The binder covers a surface of a bacterial DUF2185 domain-containing protein made mostly of short strands and the loops around them. This surface offers exposed backbone for hydrogen bonding and a run of valine, leucine and proline side chains, with charged residues nearby.

Target sequence: MKQPNSDWFSPLDPAVITTEAVAQRRQPVTRIVHEDGHGGWQFYDDIEPLRGPVVLPKPDMLALDPSLALVTDLPVGWEATRETVSDPWVRSELP

Starting binder, a 64-residue minibinder: GPRPRIRVLRRDPIQYVMEGDDLIGILYITVEDDLGRYWKAKAVWKNGVYQKSTIERLDKYIPQ

The two are predicted to dock like this:
């Protein structure tokens, strides 16, 4: 089974996508998606309706939620979820 | 509930332009959300320092 290397630290891919709610610290990150191709890294809350994407540099995303350092090795094609900030991340392959 | 809440349709390479003495970096990303709405995000750096992300709703998406 092929798994691409994690690219969190690649200088060629400096930015991630998140929600306004996460970027403005109104809601925690509860879902992380690491897609191949254009999708890249995506960070979602599970509460607020989406109102368009917010693009942030990777270091700014880590500054918003330092617990994300635990999942920067998430392989391409995988997601990580948690119900609350105090729950552990659960990893699964994307459909 | 919605599956992935966005689908990324296009991620342009970062463009660099000079504005006076400042080097401006611009990244455009185009997405479709889970309600079929299209958005174009613009992220801006000035001299390597991230400034902001803004979004524009698109009436339609024409692949390039």
């Amino acid at each position: 089974m092929k798994q691409p290397n994690s690219d969190w630290f690649s200088p060629l891919d400096p930015a991630v996508i998140t929600t306004e709610a996460v970027a403005q610290r109104r809601q925690p990150v509860t879902r992380i998606v690491h897609e191949d191709g254009h999708g890249g890294w995506q960070f979602y809350d599970d509460i607020e309706p989406l109102r368009g994407p917010v693009v942030l540099p990777k270091p700014d995303m880590l500054a918003l939620d330092p617990s994300l350092a635990l999942v920067t090795d998430l392989p391409v094609g995988w997601e990580a979820t948690r119900e609350t900030v105090s729950d552990p991340w659960v990893r699964s392959e994307l459909p | 509930g919605p599956r992935p809440r966005i689908r990324v349709l296009r991620r342009d390479p970062i463009q660099y332009v000079m504005e006076g003495d400042d080097l401006i970096g611009i990244l455009y990303i185009t997405v479709e959300d889970d309600l079929g709405r299209y958005w174009k995000a613009k992220a801006v750096w000035k001299n390597g320092v991230y400034q902001k992300s803004t979004i524009e709703r698109l009436d339609k998406y024409i692949p390039q």

All structures and outcomes here are model predictions, untested by experiment. Each variant is compared with its parent, the best design up to that point, and every mutation is in the binder.

## Variant 1: R11V

The predicted verdict on R11V is sharply reduced binding. In the parent, R11 on the binder's first strand forms a salt bridge with target D13, hydrogen-bonds to the backbone of target A15 and rests against target H38. The variant cannot be placed reliably on the target. Valine has neither the charge nor the reach for these interactions, which suggests that R11 is an anchor.

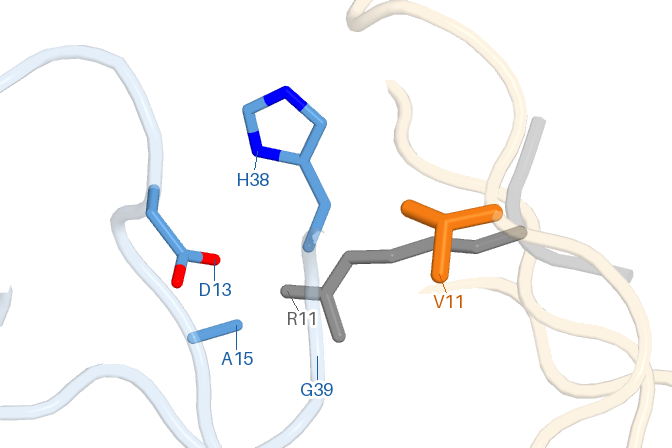
R11V beside target D13, A15, H38 and G39, with the old side chain in gray, the new one in orange and target residues in blue. Throughout, dashed lines are the polar contacts of just the one model drawn; the description keeps to bonds found in a majority of the models.

## Variant 2: W39Y

With W39Y, binding is expected to decrease. W39, on binder strand 4, lies across the target loop of R51, G52 and P53. Tyrosine retains G52 and P53 but loses R51, so its smaller ring probably covers too little of the loop.

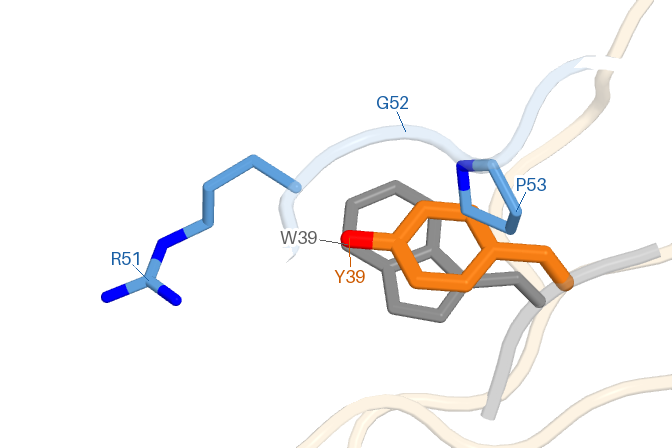
W39Y with target R51, G52 and P53.

## Variant 3: W45F

The predicted binding outlook for W45F is negative. Binder W45, also on strand 4, touches target A15, whereas phenylalanine makes no lasting contact with the target. The position seems to need the reach of tryptophan.

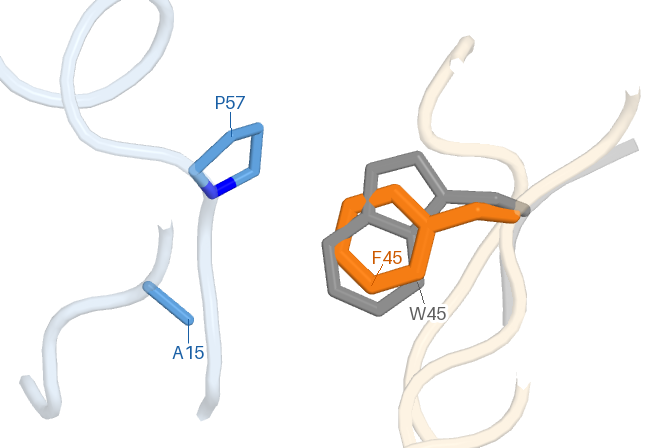
W45F with target A15 and P57.

## Variant 4: R3I

R3I is predicted to leave binding essentially unchanged. R3, in the binder's N-terminal loop, only grazes target R31. Isoleucine removes a positive charge, and its backbone hydrogen-bonds to that target residue, but this brings no clear benefit. The parent stays.

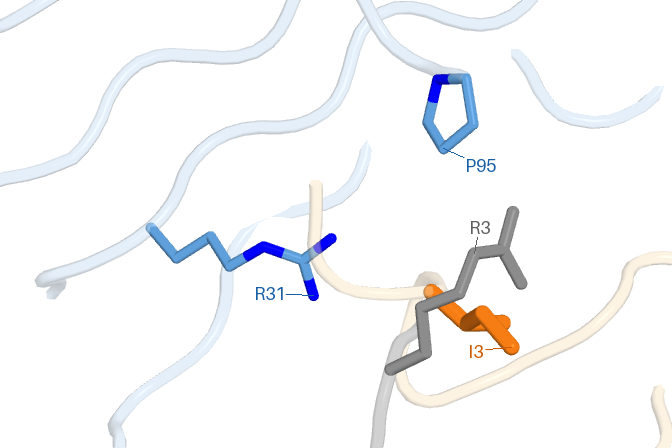
R3I with target R31 and P95.

## Variant 5: S53D

The computed verdict on S53D is reduced binding. S53, on binder strand 5, sits against target V55 and hydrogen-bonds to its backbone, and aspartate does both too. Elsewhere, binder W45 gains contact with target P14 and P57, while binder Y50 loses target L56. The contacts give no clear explanation, though holding a charge against a nonpolar valine may be costly.

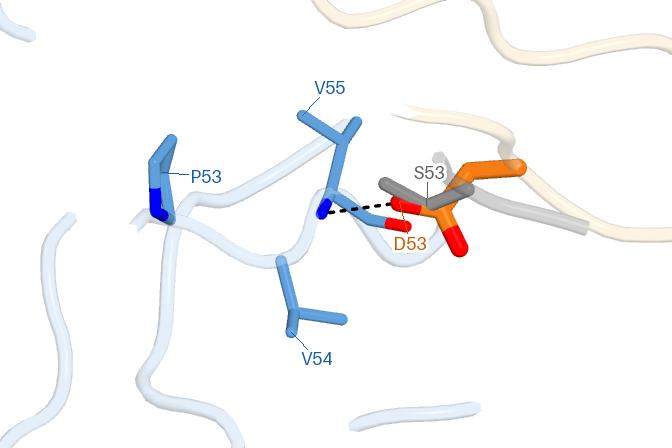
S53D with target P53, V54 and V55.

## Variant 6: I55A

Binding is expected to increase with I55A. On binder strand 5, I55 meets target G52 and P53, while alanine touches only P53. Lost contact does not explain a gain, but the branched side chain may crowd this loop. I55A is carried forward in the new parent.

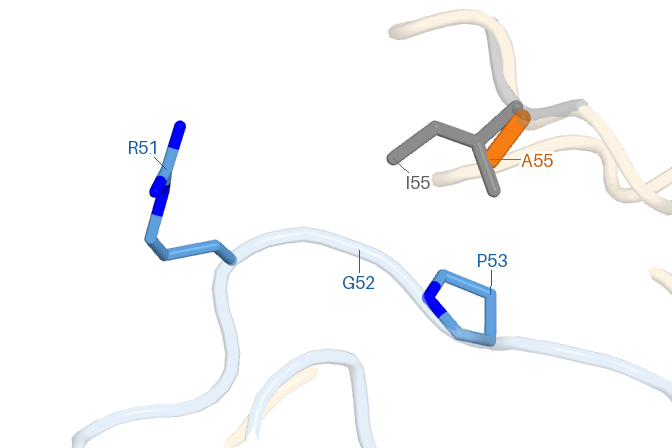
I55A with target R51, G52 and P53.

## Variant 7: S53A

For S53A, the predicted outlook is weaker binding. In this parent, binder S53 contacts target V54 and V55 and hydrogen-bonds to the V55 backbone. Alanine loses the bond and only brushes both valines. Taken with S53D, this suggests a need for a small, uncharged side chain that can hydrogen-bond.

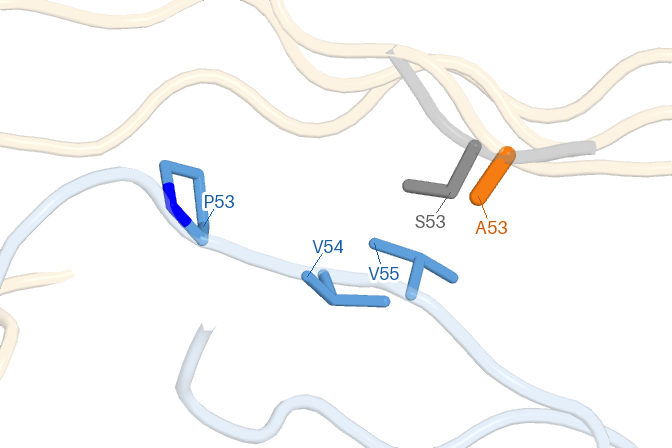
S53A with target P53, V54 and V55.

## Variant 8: W45L

W45L is predicted to weaken binding. Binder W45 now rests on target P57, and leucine holds no stable contact with the target. New contacts from binder A41 to target P53 and from binder Y50 to target D60 do not compensate. Like phenylalanine, leucine appears too small to span the gap.

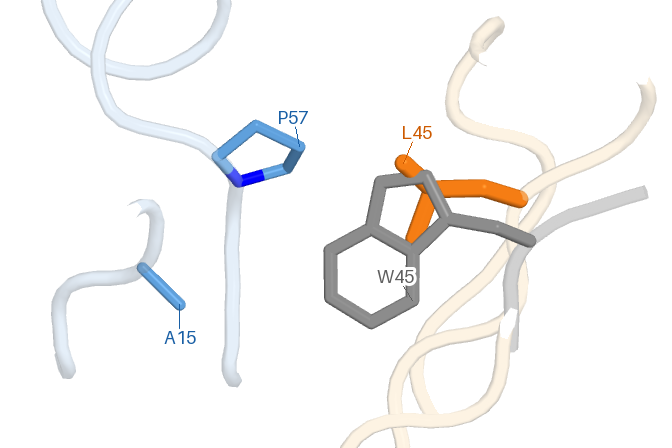
W45L with target A15 and P57.

## Variant 9: R10S

The modelled verdict on R10S is about the same binding, so the parent stays. On binder strand 1, arginine and serine alike only skim target H38. Contacts from binder D33 to target L50 and from binder W39 to target R51 drop out without evident cost. Unlike its neighbour R11, binder R10 looks peripheral.

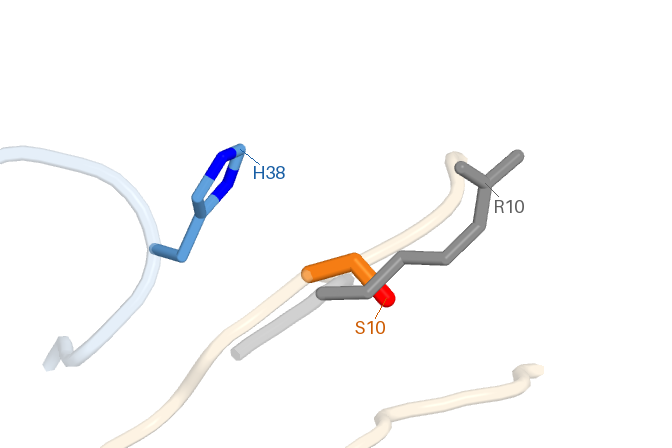
R10S with target H38.

## Variant 10: I29L

With I29L, binding is expected to fall. I29, on binder strand 3, bridges the nonpolar target residues I17 and V55. Leucine keeps only I17, although binder I6 gains contact with target P53. The two isomers are similarly hydrophobic, so the position of the branch probably determines the fit.

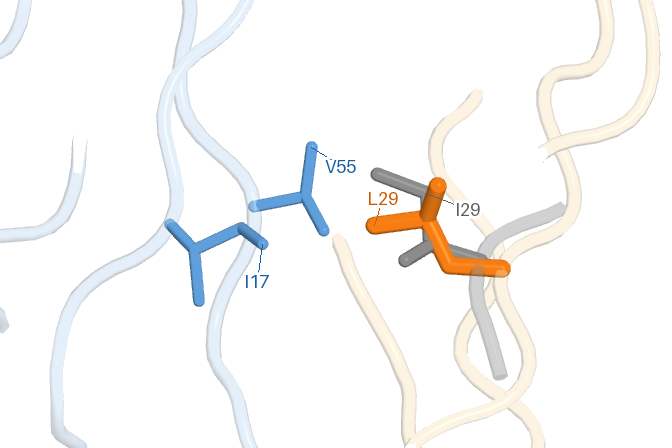
I29L with target I17 and V55.

## Variant 11: I6W

The predicted binding outlook for I6W is positive. In the binder's N-terminal loop, I6 touches target I17, Y44 and L50, and its backbone hydrogen-bonds to Y44. Tryptophan keeps that bond and the I17 and Y44 contacts, and trades L50 for target T18, T19, P49, G52 and P53. Binder A55 shifts from target P53 to G52, and binder D33 loses target L50.

The broad indole ring seems to fill space that isoleucine leaves empty, linking separate stretches of the target chain. I6W joins I55A in the parent.

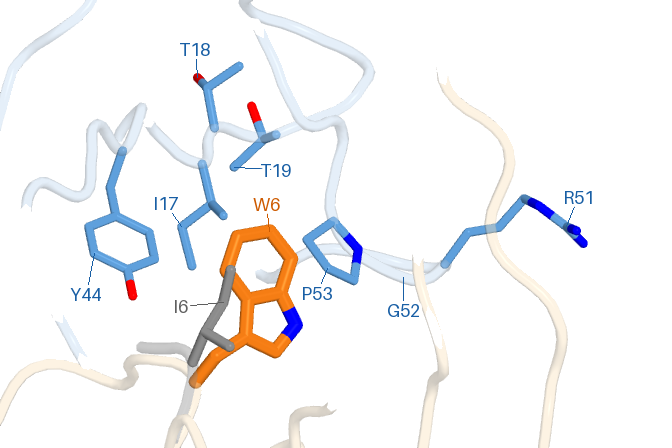
I6W with target I17, T18, T19, Y44, R51, G52 and P53.

## Variant 12: R10Q

R10Q is predicted to make little difference to binding and is not kept. Glutamine, like arginine, makes only glancing contact with target H38. As with serine, the result suggests that a charge at binder position 10 contributes little.

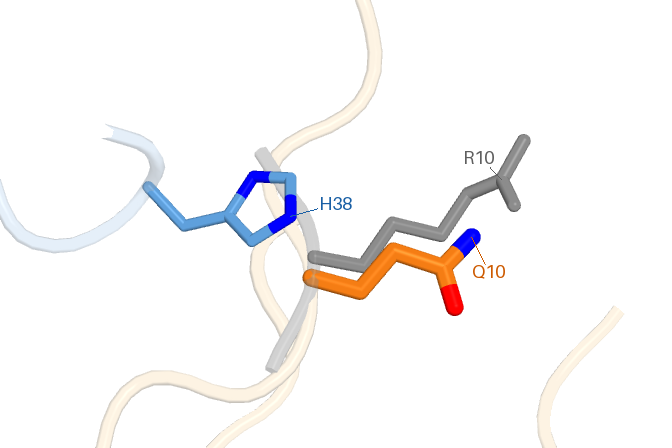
R10Q with target H38.

## Variant 13: A41L

The computed verdict on A41L is roughly unchanged binding. A41, on binder strand 4, scarcely reaches target P53 and V55, while leucine settles against both. Among other shifts, binder W6 exchanges target P49 for L50, and binder I29 loses target V55. Leucine may be taking over surface that is already covered, and the parent keeps alanine.

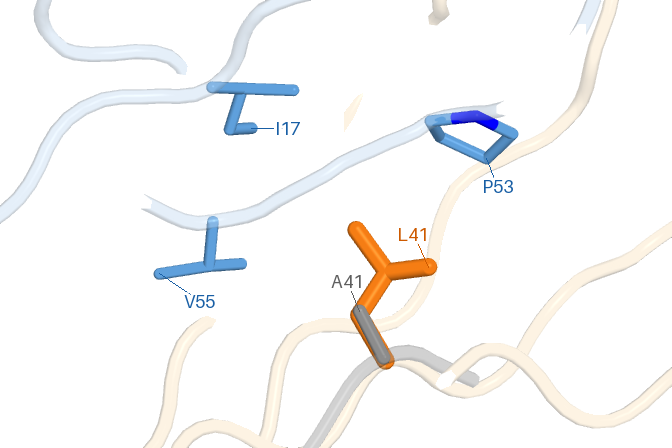
A41L with target I17, P53 and V55.

## Variant 14: Y50M

Binding is expected to decline with Y50M. Y50, on binder strand 5, hydrogen-bonds to the backbone of target V55 and lies against target L56 and P57. Methionine touches all of these but loses the bond, and binder I29 loses target I17. Nonpolar contact alone seems a poor substitute for tyrosine's particular shape and polarity.

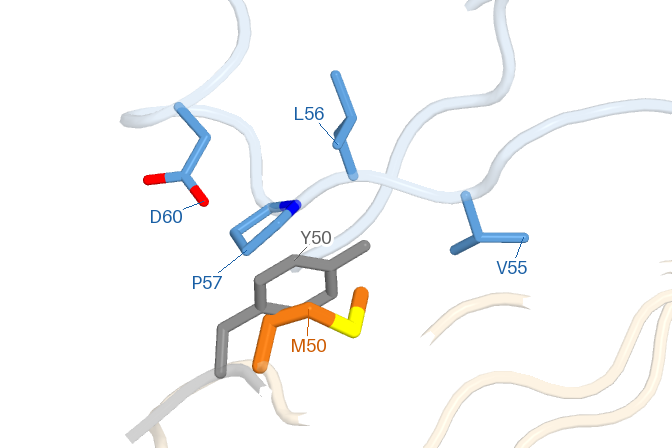
Y50M with target V55, L56, P57 and D60.

## Variant 15: R3A

For R3A, the predicted outlook is stronger binding. In this parent, binder R3 touches target T81 and R31, bringing like charges together. Alanine keeps the R31 contact without the repulsion. Binder W6 gives up target P49 and G52, but gains target L50 and a hydrogen bond to the target R51 backbone. Binder D34 also reaches target L50.

Charge relief may not be the whole reason, since R3I also removes the charge and is neutral in an earlier parent. A small side chain may additionally let the loop settle. R3A is carried forward.

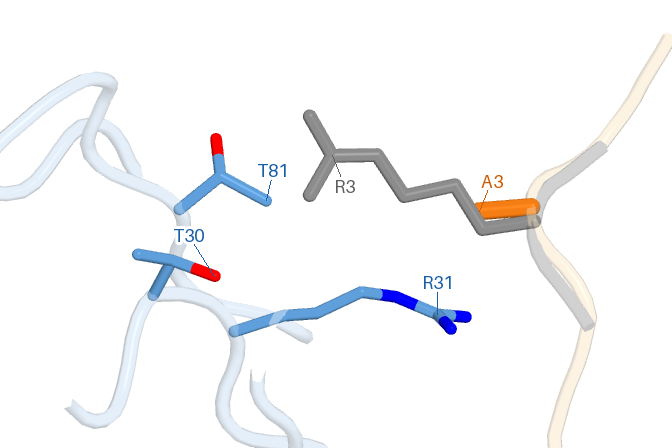
R3A with target T30, R31 and T81.

## Variant 16: Y50W

Y50W is predicted to weaken binding greatly. Tryptophan preserves tyrosine's hydrogen bond to the target V55 backbone and its contacts with target L56 and P57, so local contacts do not explain the drop. Farther away, binder W6 returns to target P49 and G52, losing L50 and its bond to R51, and binder D34 loses target L50. The larger ring may disturb how the whole binder sits.

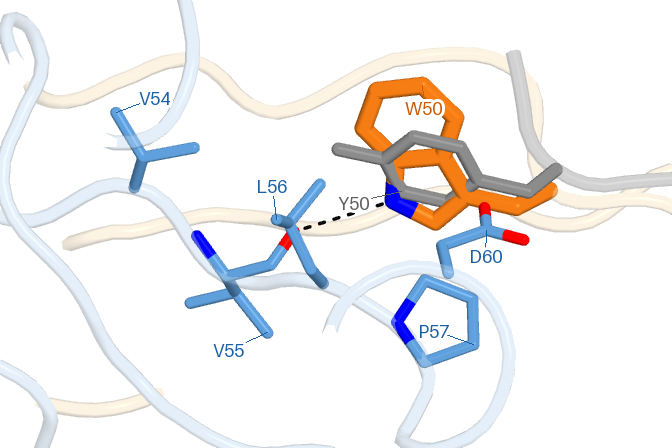
Y50W with target V54, V55, L56, P57 and D60.

## Variant 17: W6V

The predicted verdict on W6V is much reduced binding. Valine keeps the backbone hydrogen bond to target Y44 but loses tryptophan's side-chain contacts with target I17, T18, T19, Y44, L50 and P53, along with the bond to the R51 backbone. The surrounding loop rearranges, and binder R5 loses its salt bridge with target E35. Together with I6W, this points to a site that rewards a large ring.

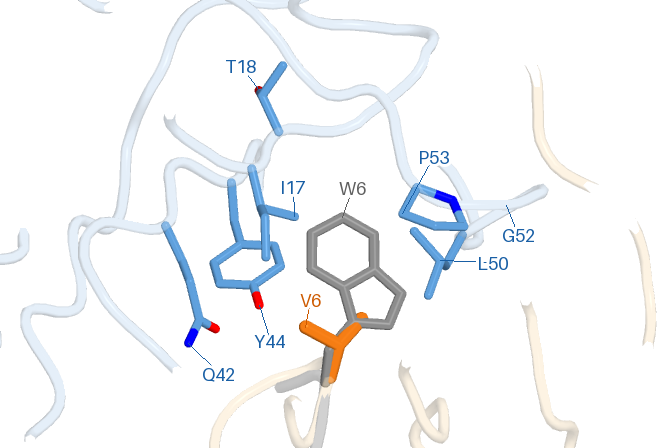
W6V with target I17, T18, Q42, Y44, L50, G52 and P53.

## The final design

The best design combines I55A, I6W and R3A. It is predicted to bind far better than the starting binder, with a confidently modelled interface.

Final sequence: GPAPRWRVLRRDPIQYVMEGDDLIGILYITVEDDLGRYWKAKAVWKNGVYQKSTAERLDKYIPQ

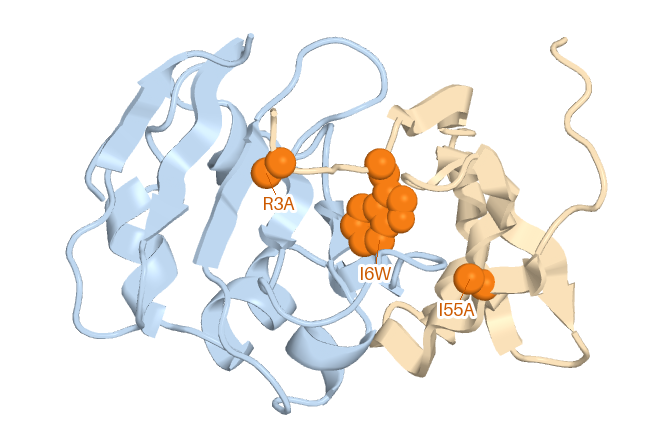
The final complex, with the target in pale blue, the binder in pale orange and the side chains that differ from the start as orange spheres.

## What this target wants

The predictions favor two anchors on the binder: tryptophan at position 6, spread among target I17, T18, T19, Y44, L50 and P53, and arginine at 11, paired with target D13 and the A15 backbone. Valine at either position carries a large predicted penalty.

Along the target stretch from R51 to P57, they favor tryptophan at binder positions 39 and 45, isoleucine at 29, and serine at 53 and tyrosine at 50 to hydrogen-bond to the target V55 backbone. Alanine is preferred at binder position 55, beside target G52, and at 3, beside target R31. Binder position 10 tolerates the polar replacements tried, and extra bulk at 41 brings no clear gain.

The changes to avoid, on these predictions, are smaller side chains at binder positions 39 and 45, leucine at 29, aspartate or alanine at 53, a return to arginine at 3, and methionine or especially tryptophan at 50.